The target was a HEAT repeat domain-containing protein from Poribacteria bacterium.

Target sequence: MMKSISCILLVCPLSLMGYVEEKQVERLTRDLQDENEDIRWNAVEVLGQIGSVDAVPALIQVLQDENEDVRWNATKALRKIGTPEALKAIEEYQSQQ

Starting minibinder: DRNTKKSRIMEKFPEAAQEVIQEALQNGEIDEETIRKKLEEAAEEVYAEVNEEDGEGDGDDEDDEEVYPLIQNQISNYAGTVKDIREVLEKLQ

In silico complex, binder last:
């Protein structure tokens, strides 16, 4: 009875939006390891805008990226997310500079 | 400090894209081609907004070429997710 696409979309639009965001975060997190520095830079930027707490561990690893612009953008993204883990990692990173 | 046209566009586009996707899901419009077109329209609106705020008049088109592939990558990510949702829903029929 509830098998049509129209019925499902009417009942659970917020659940589908959560799924869309989860998939976006998954794809962006994979992009953090792309060989192209512009792709890595973009993934960092968008993850920071989304504010994904799940991305924090991966973004912390980006603080060791070979590219300076990517590293800088990772500090910006981590500050925007603002969890204690993210802020601690920024502090440690900056103390080593 | 990275207060560039690229940075401002990439800051605004994710919000605009999420609005397009949210409306499409609420309306049941989960067609990949339609979503791509709406996301491209949203990107053009963001470009126009940023250019207007900058007083772009004499702007360097080089920034647009740098940003365009990044925007297209994000559009493809959203379109692919919509396609996945449609395929799952079709299997339930």

All structures and binding effects below were computed rather than measured, and they may be mistaken.

## Variant 1

Leu25→Ile changed a residue in the binder's first helix that rested against target Leu16 and Met17. The replacement was predicted to be harmless but no real gain, so the starting design remained the parent sequence. Isoleucine kept both contacts and also reached target Pro13, suggesting that this nonpolar patch accepted either shape.

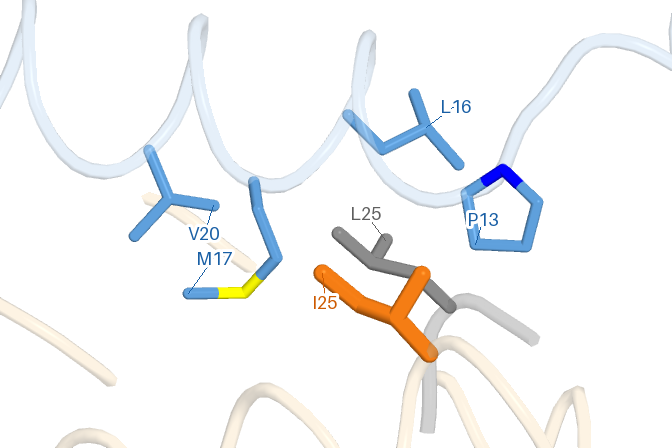
Leu25→Ile, with the old side chain in gray, the new in orange, and target Pro13, Leu16, Met17 and Val20 in blue. Here and below, any dashes link polar atoms that lie close in one sampled model; the text goes by what most predictions agree on, which may be fewer bonds.

## Variant 2

Gly80→Gln + Thr81→Asp + Ile85→Val altered the binder's third helix. Gly80 had grazed target Arg27, and Ile85 had leaned on target Tyr19. Thr81 had touched target Tyr19, Val20 and Lys23 and hydrogen-bonded to Arg27.

Predicted affinity increased, and all three replacements entered the parent sequence. Asp81 stayed against target Val20, hydrogen-bonded to Gln24 and formed a salt bridge with Arg27. Val85 still met target Tyr19, and Gln80 had no steady partner. Elsewhere, binder Gln18 gained a hydrogen bond to target Gln24, though some packing was lost. Pairing a negative carboxylate with arginine was the likeliest benefit, but no variant isolated it.

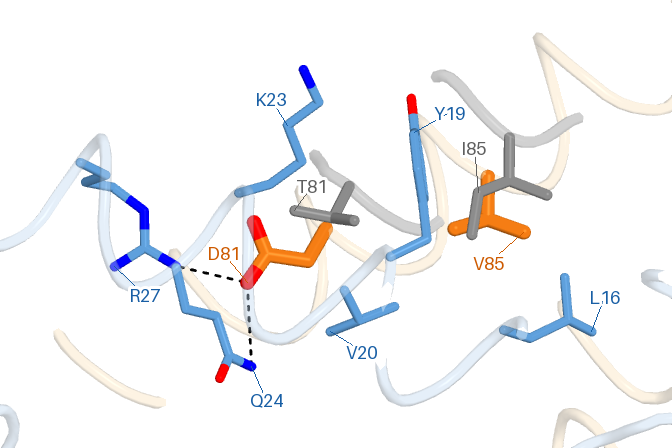
Thr81→Asp + Ile85→Val beside target Tyr19, Val20, Gln24 and Arg27.

## Variant 3

Glu66→Lys reversed a charge in the binder's third helix, at a position with no steady target contact in the parent sequence. It was predicted to weaken binding and was dropped. Lysine found no partner either, and binder Gln18 lost its hydrogen bond to target Gln24. Nothing at position 66 itself explained the decline.

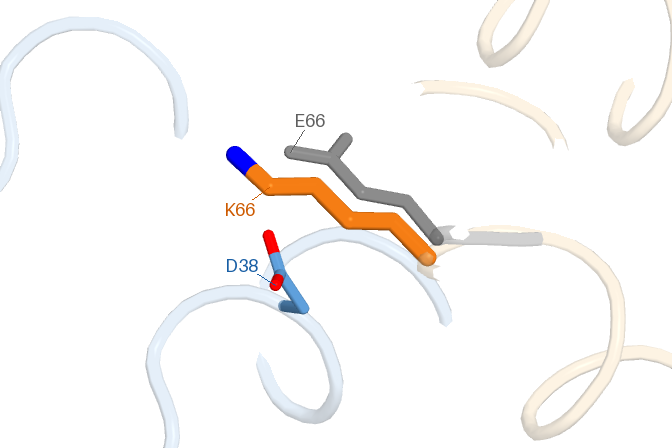
Glu66→Lys near target Asp38, with the old binder laid onto the new pose.

## Variant 4

Lys6→Gln removed a positive charge from the binder's first helix, where the lysine then had no lasting target contact. This variant was expected to be a weaker binder and was not kept. Gln6 only brushed target Asp38. Binder Arg2 gained a salt bridge to that aspartate, while binder Leu70 lost contact with it and the bond from Gln18 to target Gln24 disappeared. Lysine may have offered a loose attraction to the nearby acid.

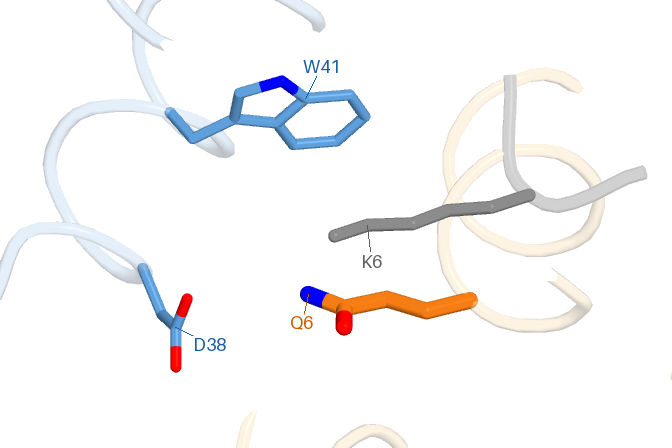
Lys6→Gln with target Asp38 and Trp41.

## Variant 5

Ile21→Leu moved the branch point of a first-helix side chain that lay against target Met17. Predicted affinity decreased, so isoleucine stayed. Leucine still touched the methionine, but target Gln24 now hydrogen-bonded to binder Tyr78 instead of binder Gln18. The different shape may have shifted how the helices sat on the target.

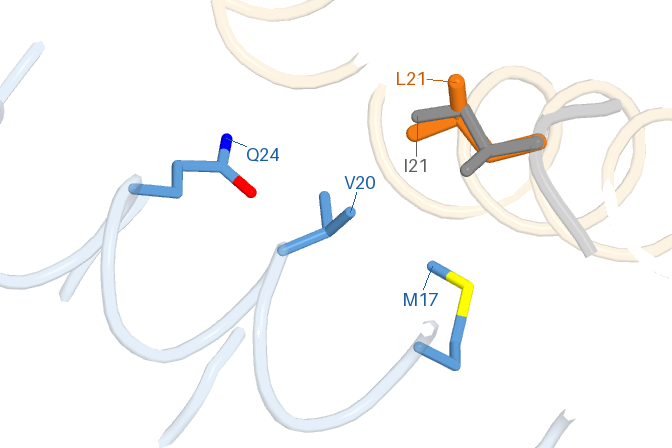
Ile21→Leu with target Met17, Val20 and Gln24.

## Variant 6

Gln74→Asn shortened a third-helix side chain that rested on target Asn42. The replacement was predicted to strengthen binding greatly, and it joined the parent sequence. Asn74 made a hydrogen bond to target Asn42, with no other contact changes. Both side chains end in an amide, but asparagine is one carbon shorter. It probably placed that amide at a better distance, with less flexibility to give up on binding.

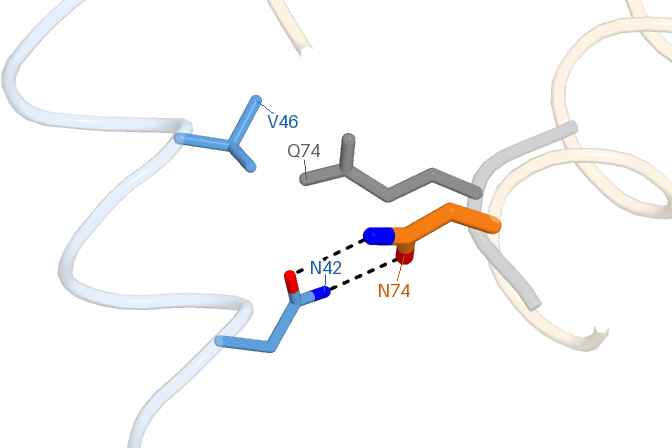
Gln74→Asn beside target Asn42 and Val46.

## Variant 7

Leu25→Val + Asn77→Leu + Leu92→Gln involved the binder's first and third helices. Leu25 had contacted target Leu16 and Met17, Asn77 had lain against target Arg27, and Leu92 had just reached target Ile5.

The combination was predicted to be very harmful and was discarded. No reliable bound arrangement emerged, so new contacts could not be read. A shorter side chain at the nonpolar patch or the loss of a polar neighbor for arginine could each have contributed.

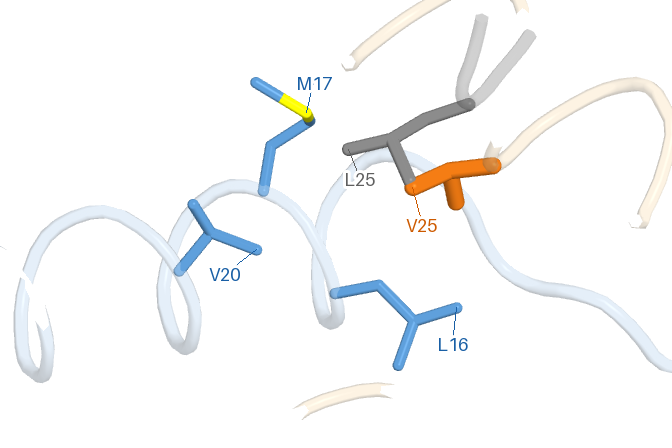
Leu25→Val with target Leu16, Met17 and Val20.

## Variant 8

Met10→His + Ile21→Phe + Leu92→Val put two rings into the binder's first helix and trimmed the end of its third. Met10 had touched target Trp41, Ile21 had met target Met17, and Leu92 had skimmed target Ile5.

Predicted affinity fell sharply, and the parent sequence stood. His10 stayed on the tryptophan, Phe21 moved to target Val20, and Val92 had no steady contact. Binder Ser7 and Glu11 lost contacts with target Trp41 and Gln49, respectively. The rings may have reseated the first helix, though neither was tested alone.

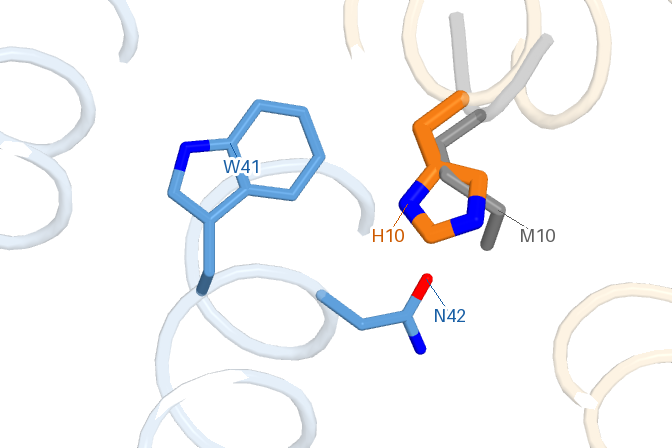
Met10→His next to target Trp41 and Asn42.

## Variant 9

Asn74→His replaced the binder amide that hydrogen-bonded to target Asn42. The result was expected to be a much weaker binder, so asparagine was retained. Histidine still made that bond, but binder Gln18 and Asp81 both lost theirs to target Gln24. Accommodating the larger ring probably disturbed the neighboring polar contacts, so a hydrogen bond here was not sufficient by itself.

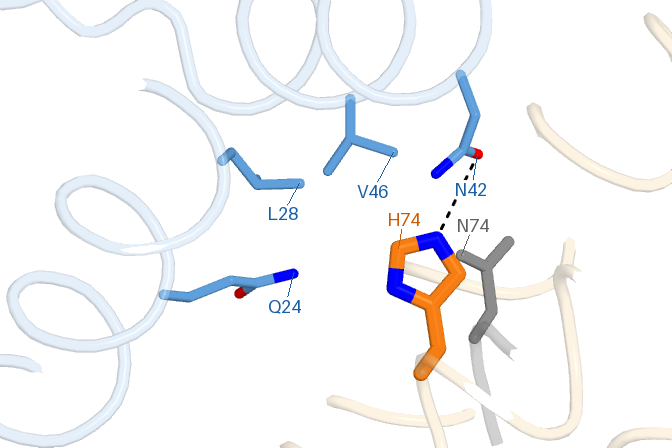
Asn74→His among target Gln24, Leu28, Asn42 and Val46.

## Variant 10

Glu66→Lys was tried again, now in a parent sequence carrying Asn74, where Glu66 still had no regular target partner. This time predicted affinity was essentially unchanged, and the replacement was not adopted. Lysine again made no steady contact, but no bond was lost elsewhere. The earlier penalty may therefore have depended on the surrounding sequence.

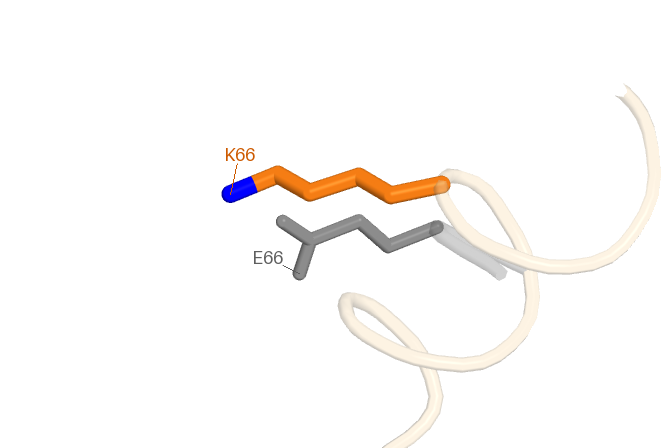
Glu66→Lys, with no target residue close enough to draw.

## Variant 11

Val88→Leu lengthened a side chain late in the binder's third helix that only just reached target Tyr19. It was predicted to be helpful and became part of the parent sequence. Leucine settled against the tyrosine, its extra carbon apparently closing a gap and burying more nonpolar surface.

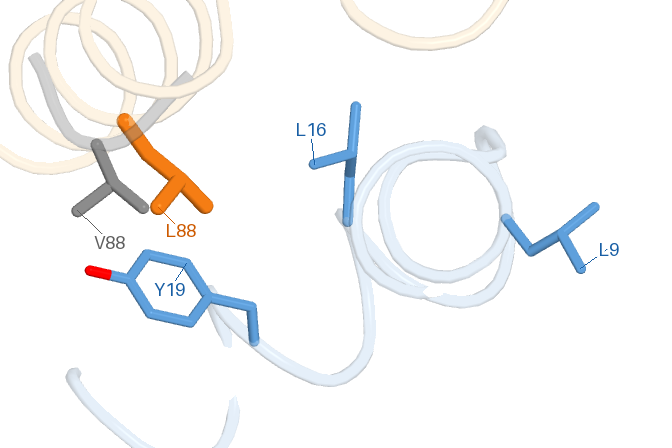
Val88→Leu with target Leu9, Leu16 and Tyr19.

## Variant 12

Gln18→Asp + Leu70→Val + Leu89→Trp changed widely separated binder positions. Gln18 had hydrogen-bonded to target Gln24, Leu70 had rested on target Asp38, and Leu89 had lightly touched target Val11 and Leu16.

Together they were predicted to weaken binding greatly, and none was kept. Val70 contacted target Asp38, Ile39 and Asn42, but Asp18 and Trp89 had no steady partners. Binder Asp81 also lost its hold on target Val20 and Gln24. Aspartate may have been too short at position 18, although its effect could not be separated from the others.

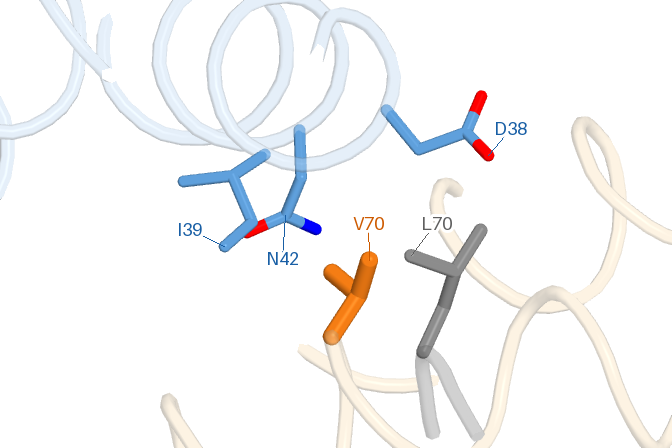
Leu70→Val beside target Asp38, Ile39 and Asn42.

## Variant 13

Asn3→Met placed a nonpolar side chain in the binder's opening loop, where asparagine had no stable contact with the target. Predicted affinity decreased, and the variant was set aside. Methionine made no stable contact either, so the interface offered no explanation.

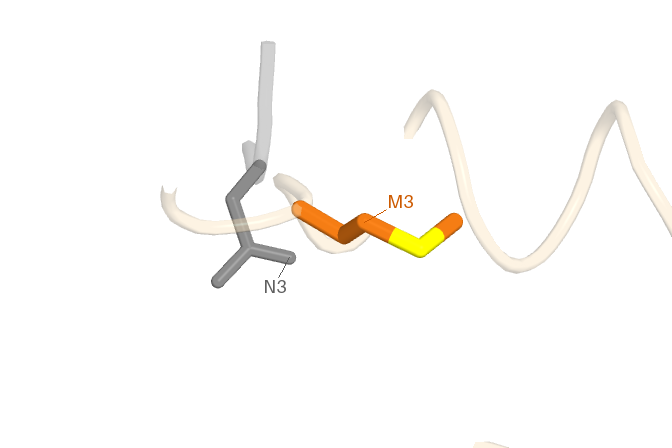
Asn3→Met, with no target residue near enough to show.

## Variant 14

Glu15→Arg + Leu70→Glu + Leu89→Phe altered both charge and bulk in the binder. Glu15 had brushed target Gln49, Leu70 had sat against target Asp38, and Leu89 had grazed target Val11 and Leu16.

This variant was expected to be a far weaker binder and was dropped. It could not be placed on the target with confidence. Repulsion between Glu70 and target Asp38 was a plausible cause, but the other replacements could also have mattered.

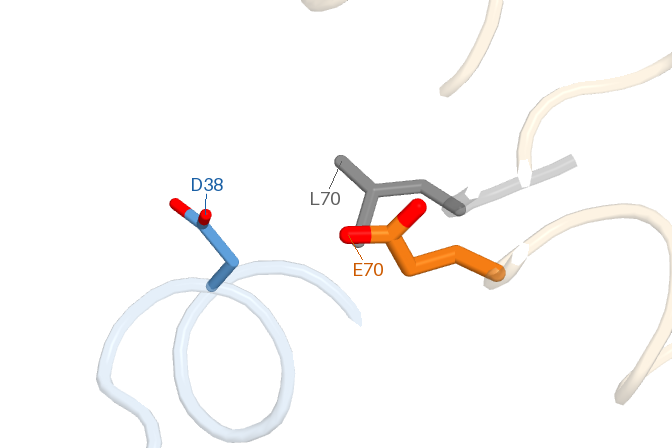
Leu70→Glu next to target Asp38.

## Variant 15

Ile21→Met + Leu70→Val + Asp81→Tyr replaced three interface residues of the binder. Ile21 had touched target Met17, and Leu70 target Asp38. Asp81 had engaged target Val20, Gln24 and Arg27.

The set was predicted to be very harmful and was not carried forward. The binder took a different pose, with Met21 lacking a steady contact and Val70 against target Asp38, Ile39 and Asn42. Tyr81 lay on target Val20 and Gln24 without the former hydrogen bond or salt bridge. Trading a small charged group for a bulky neutral one probably contributed.

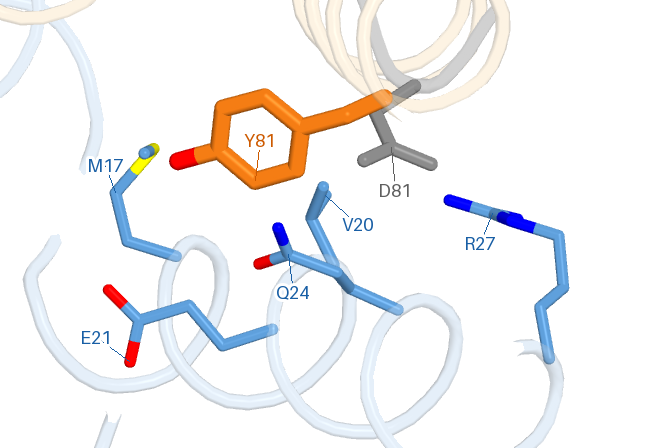
Asp81→Tyr among target Met17, Val20, Glu21, Gln24 and Arg27.

## Variant 16

Gln26→Phe + Tyr78→Lys + Asp81→Glu came next. Binder Gln26 had made glancing contact with target Pro13, as Tyr78 had with target Gln24 and Val46. Asp81 had touched target Val20 and bonded to Gln24 and Arg27.

Predicted affinity dropped steeply, leaving the parent sequence unchanged. Phe26 rested on the proline, and Lys78 hydrogen-bonded to target Gln24, which lost its bond to binder Gln18. Glu81 touched target Val20 and Gln24 but made neither of aspartate's polar bonds. Its extra length may have misplaced the charge, or the nearby lysine may have interfered.

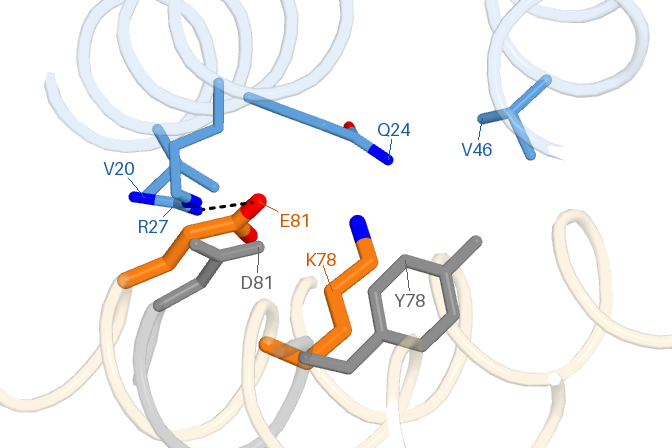
Tyr78→Lys + Asp81→Glu with target Val20, Gln24, Arg27 and Val46.

## Variant 17

Met10→Ile + Ile35→Ala + Val46→Ala extended into the binder's second helix. Met10 had lain against target Trp41, while binder Ile35 and Val46 had no steady target contacts.

Binding was predicted to weaken severely, and the variant was discarded. No dependable pose was found. The small alanines may have left gaps in the binder's own fold, or isoleucine may have fitted the tryptophan poorly.

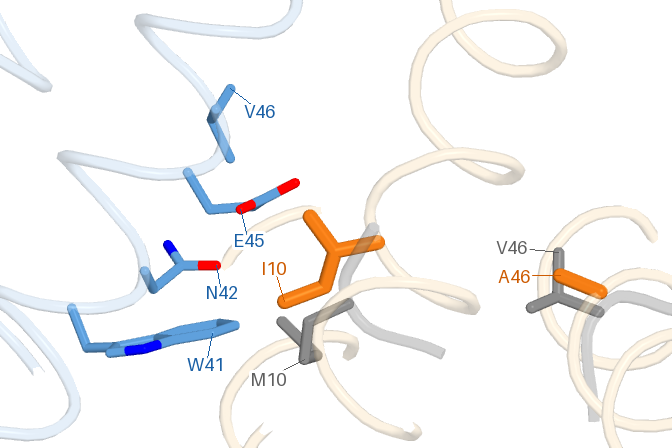
Binder Met10→Ile + Val46→Ala, with target Trp41, Asn42, Glu45 and Val46.

## Variant 18

Glu11→His + Glu15→Gln + Leu92→Thr removed two acids from the binder's first helix and a leucine from its third. Glu11 had pressed against the like-charged target Glu45, formed a salt bridge with target Lys76 and shared a backbone hydrogen bond with target Gln49. Glu15 had skimmed that glutamine, and Leu92 had no steady partner.

A much weaker binder was expected, and the replacements were dropped. His11 hydrogen-bonded to target Glu45 but lacked the other links. Gln15 and Thr92 only brushed target Gln49 and Ser6, respectively. Losing the salt bridge may have outweighed any relief from repulsion, though this was not isolated.

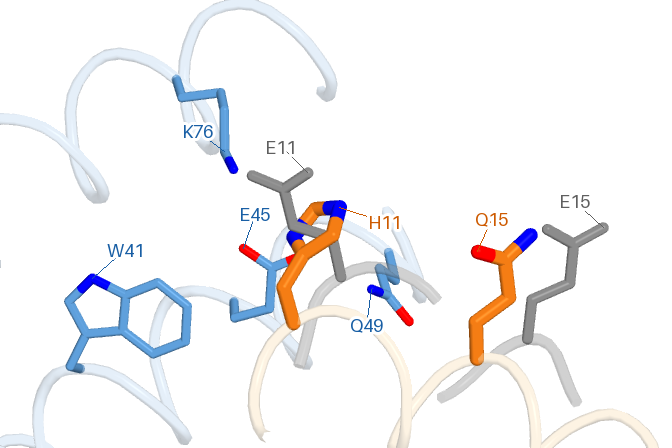
Glu11→His + Glu15→Gln with target Trp41, Glu45, Gln49 and Lys76.

## Variant 19

Tyr78→Lys, now alone, replaced a third-helix ring that lightly touched target Gln24 and Val46. It was predicted to be very harmful, so tyrosine stayed. Lys78 hydrogen-bonded to target Gln24, while binder Gln18 and Asp81 both lost their bonds to it. Lysine apparently displaced better partners, which could also account for much of the decline in variant 16.

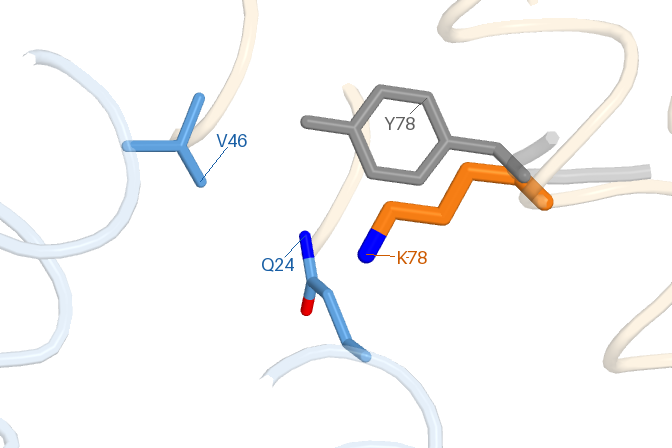
Tyr78→Lys beside target Gln24 and Val46.

## The resulting design

Variant 11 was the best overall, carrying Gln74→Asn + Gly80→Gln + Thr81→Asp + Ile85→Val + Val88→Leu. It was expected to be a far stronger binder than the starting design, and its interface was modelled with confidence.

Final sequence: DRNTKKSRIMEKFPEAAQEVIQEALQNGEIDEETIRKKLEEAAEEVYAEVNEEDGEGDGDDEDDEEVYPLIQNNISNYAQDVKDVRELLEKLQ

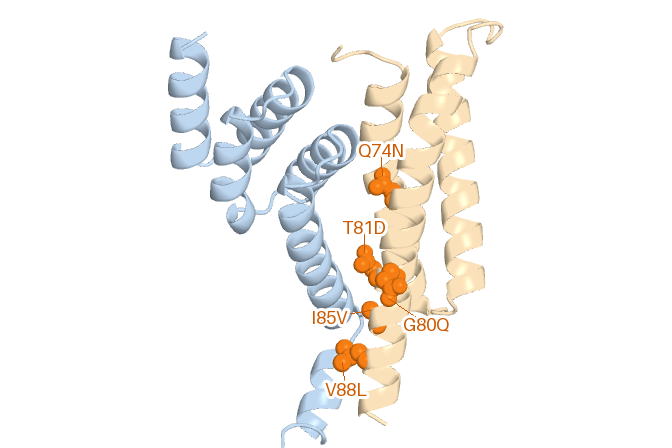
The final complex, with the target in pale blue, the binder in pale orange and side chains that differ from the start as orange spheres.

Along the binder's third helix, the predictions favored short polar side chains: Asn74 for target Asn42, the clearest single gain, and Asp81 for target Gln24 and Arg27, whose benefit was seen only in combination. Nonpolar Val85 and Leu88 covered target Tyr19, with leucine preferred to valine at position 88. Binder Leu70 and Asn77 added packing against target Asp38 and Arg27, respectively.

On the first helix, the favored design placed Ile21 against target Met17, with leucine or isoleucine at position 25 against target Leu16 and Met17. Ser7 and Met10 met target Trp41, and Pro14 met target Val46 and Gln49. Opposite charges paired binder Lys6 with target Asp38 and binder Glu11 with target Lys76, while the amide of Gln18 bonded to target Gln24.

The predictions disfavored glutamine or histidine at binder position 74, lysine at 78, leucine at 21, glutamine at 6 and methionine at 3. Less certainly, they argued against an acid at 70 or smaller nonpolar residues in the second helix. The most frequent warning sign was the loss of hydrogen bonds from binder Gln18 or Asp81 to target Gln24, which accompanied lower predicted affinity even when new contacts formed elsewhere.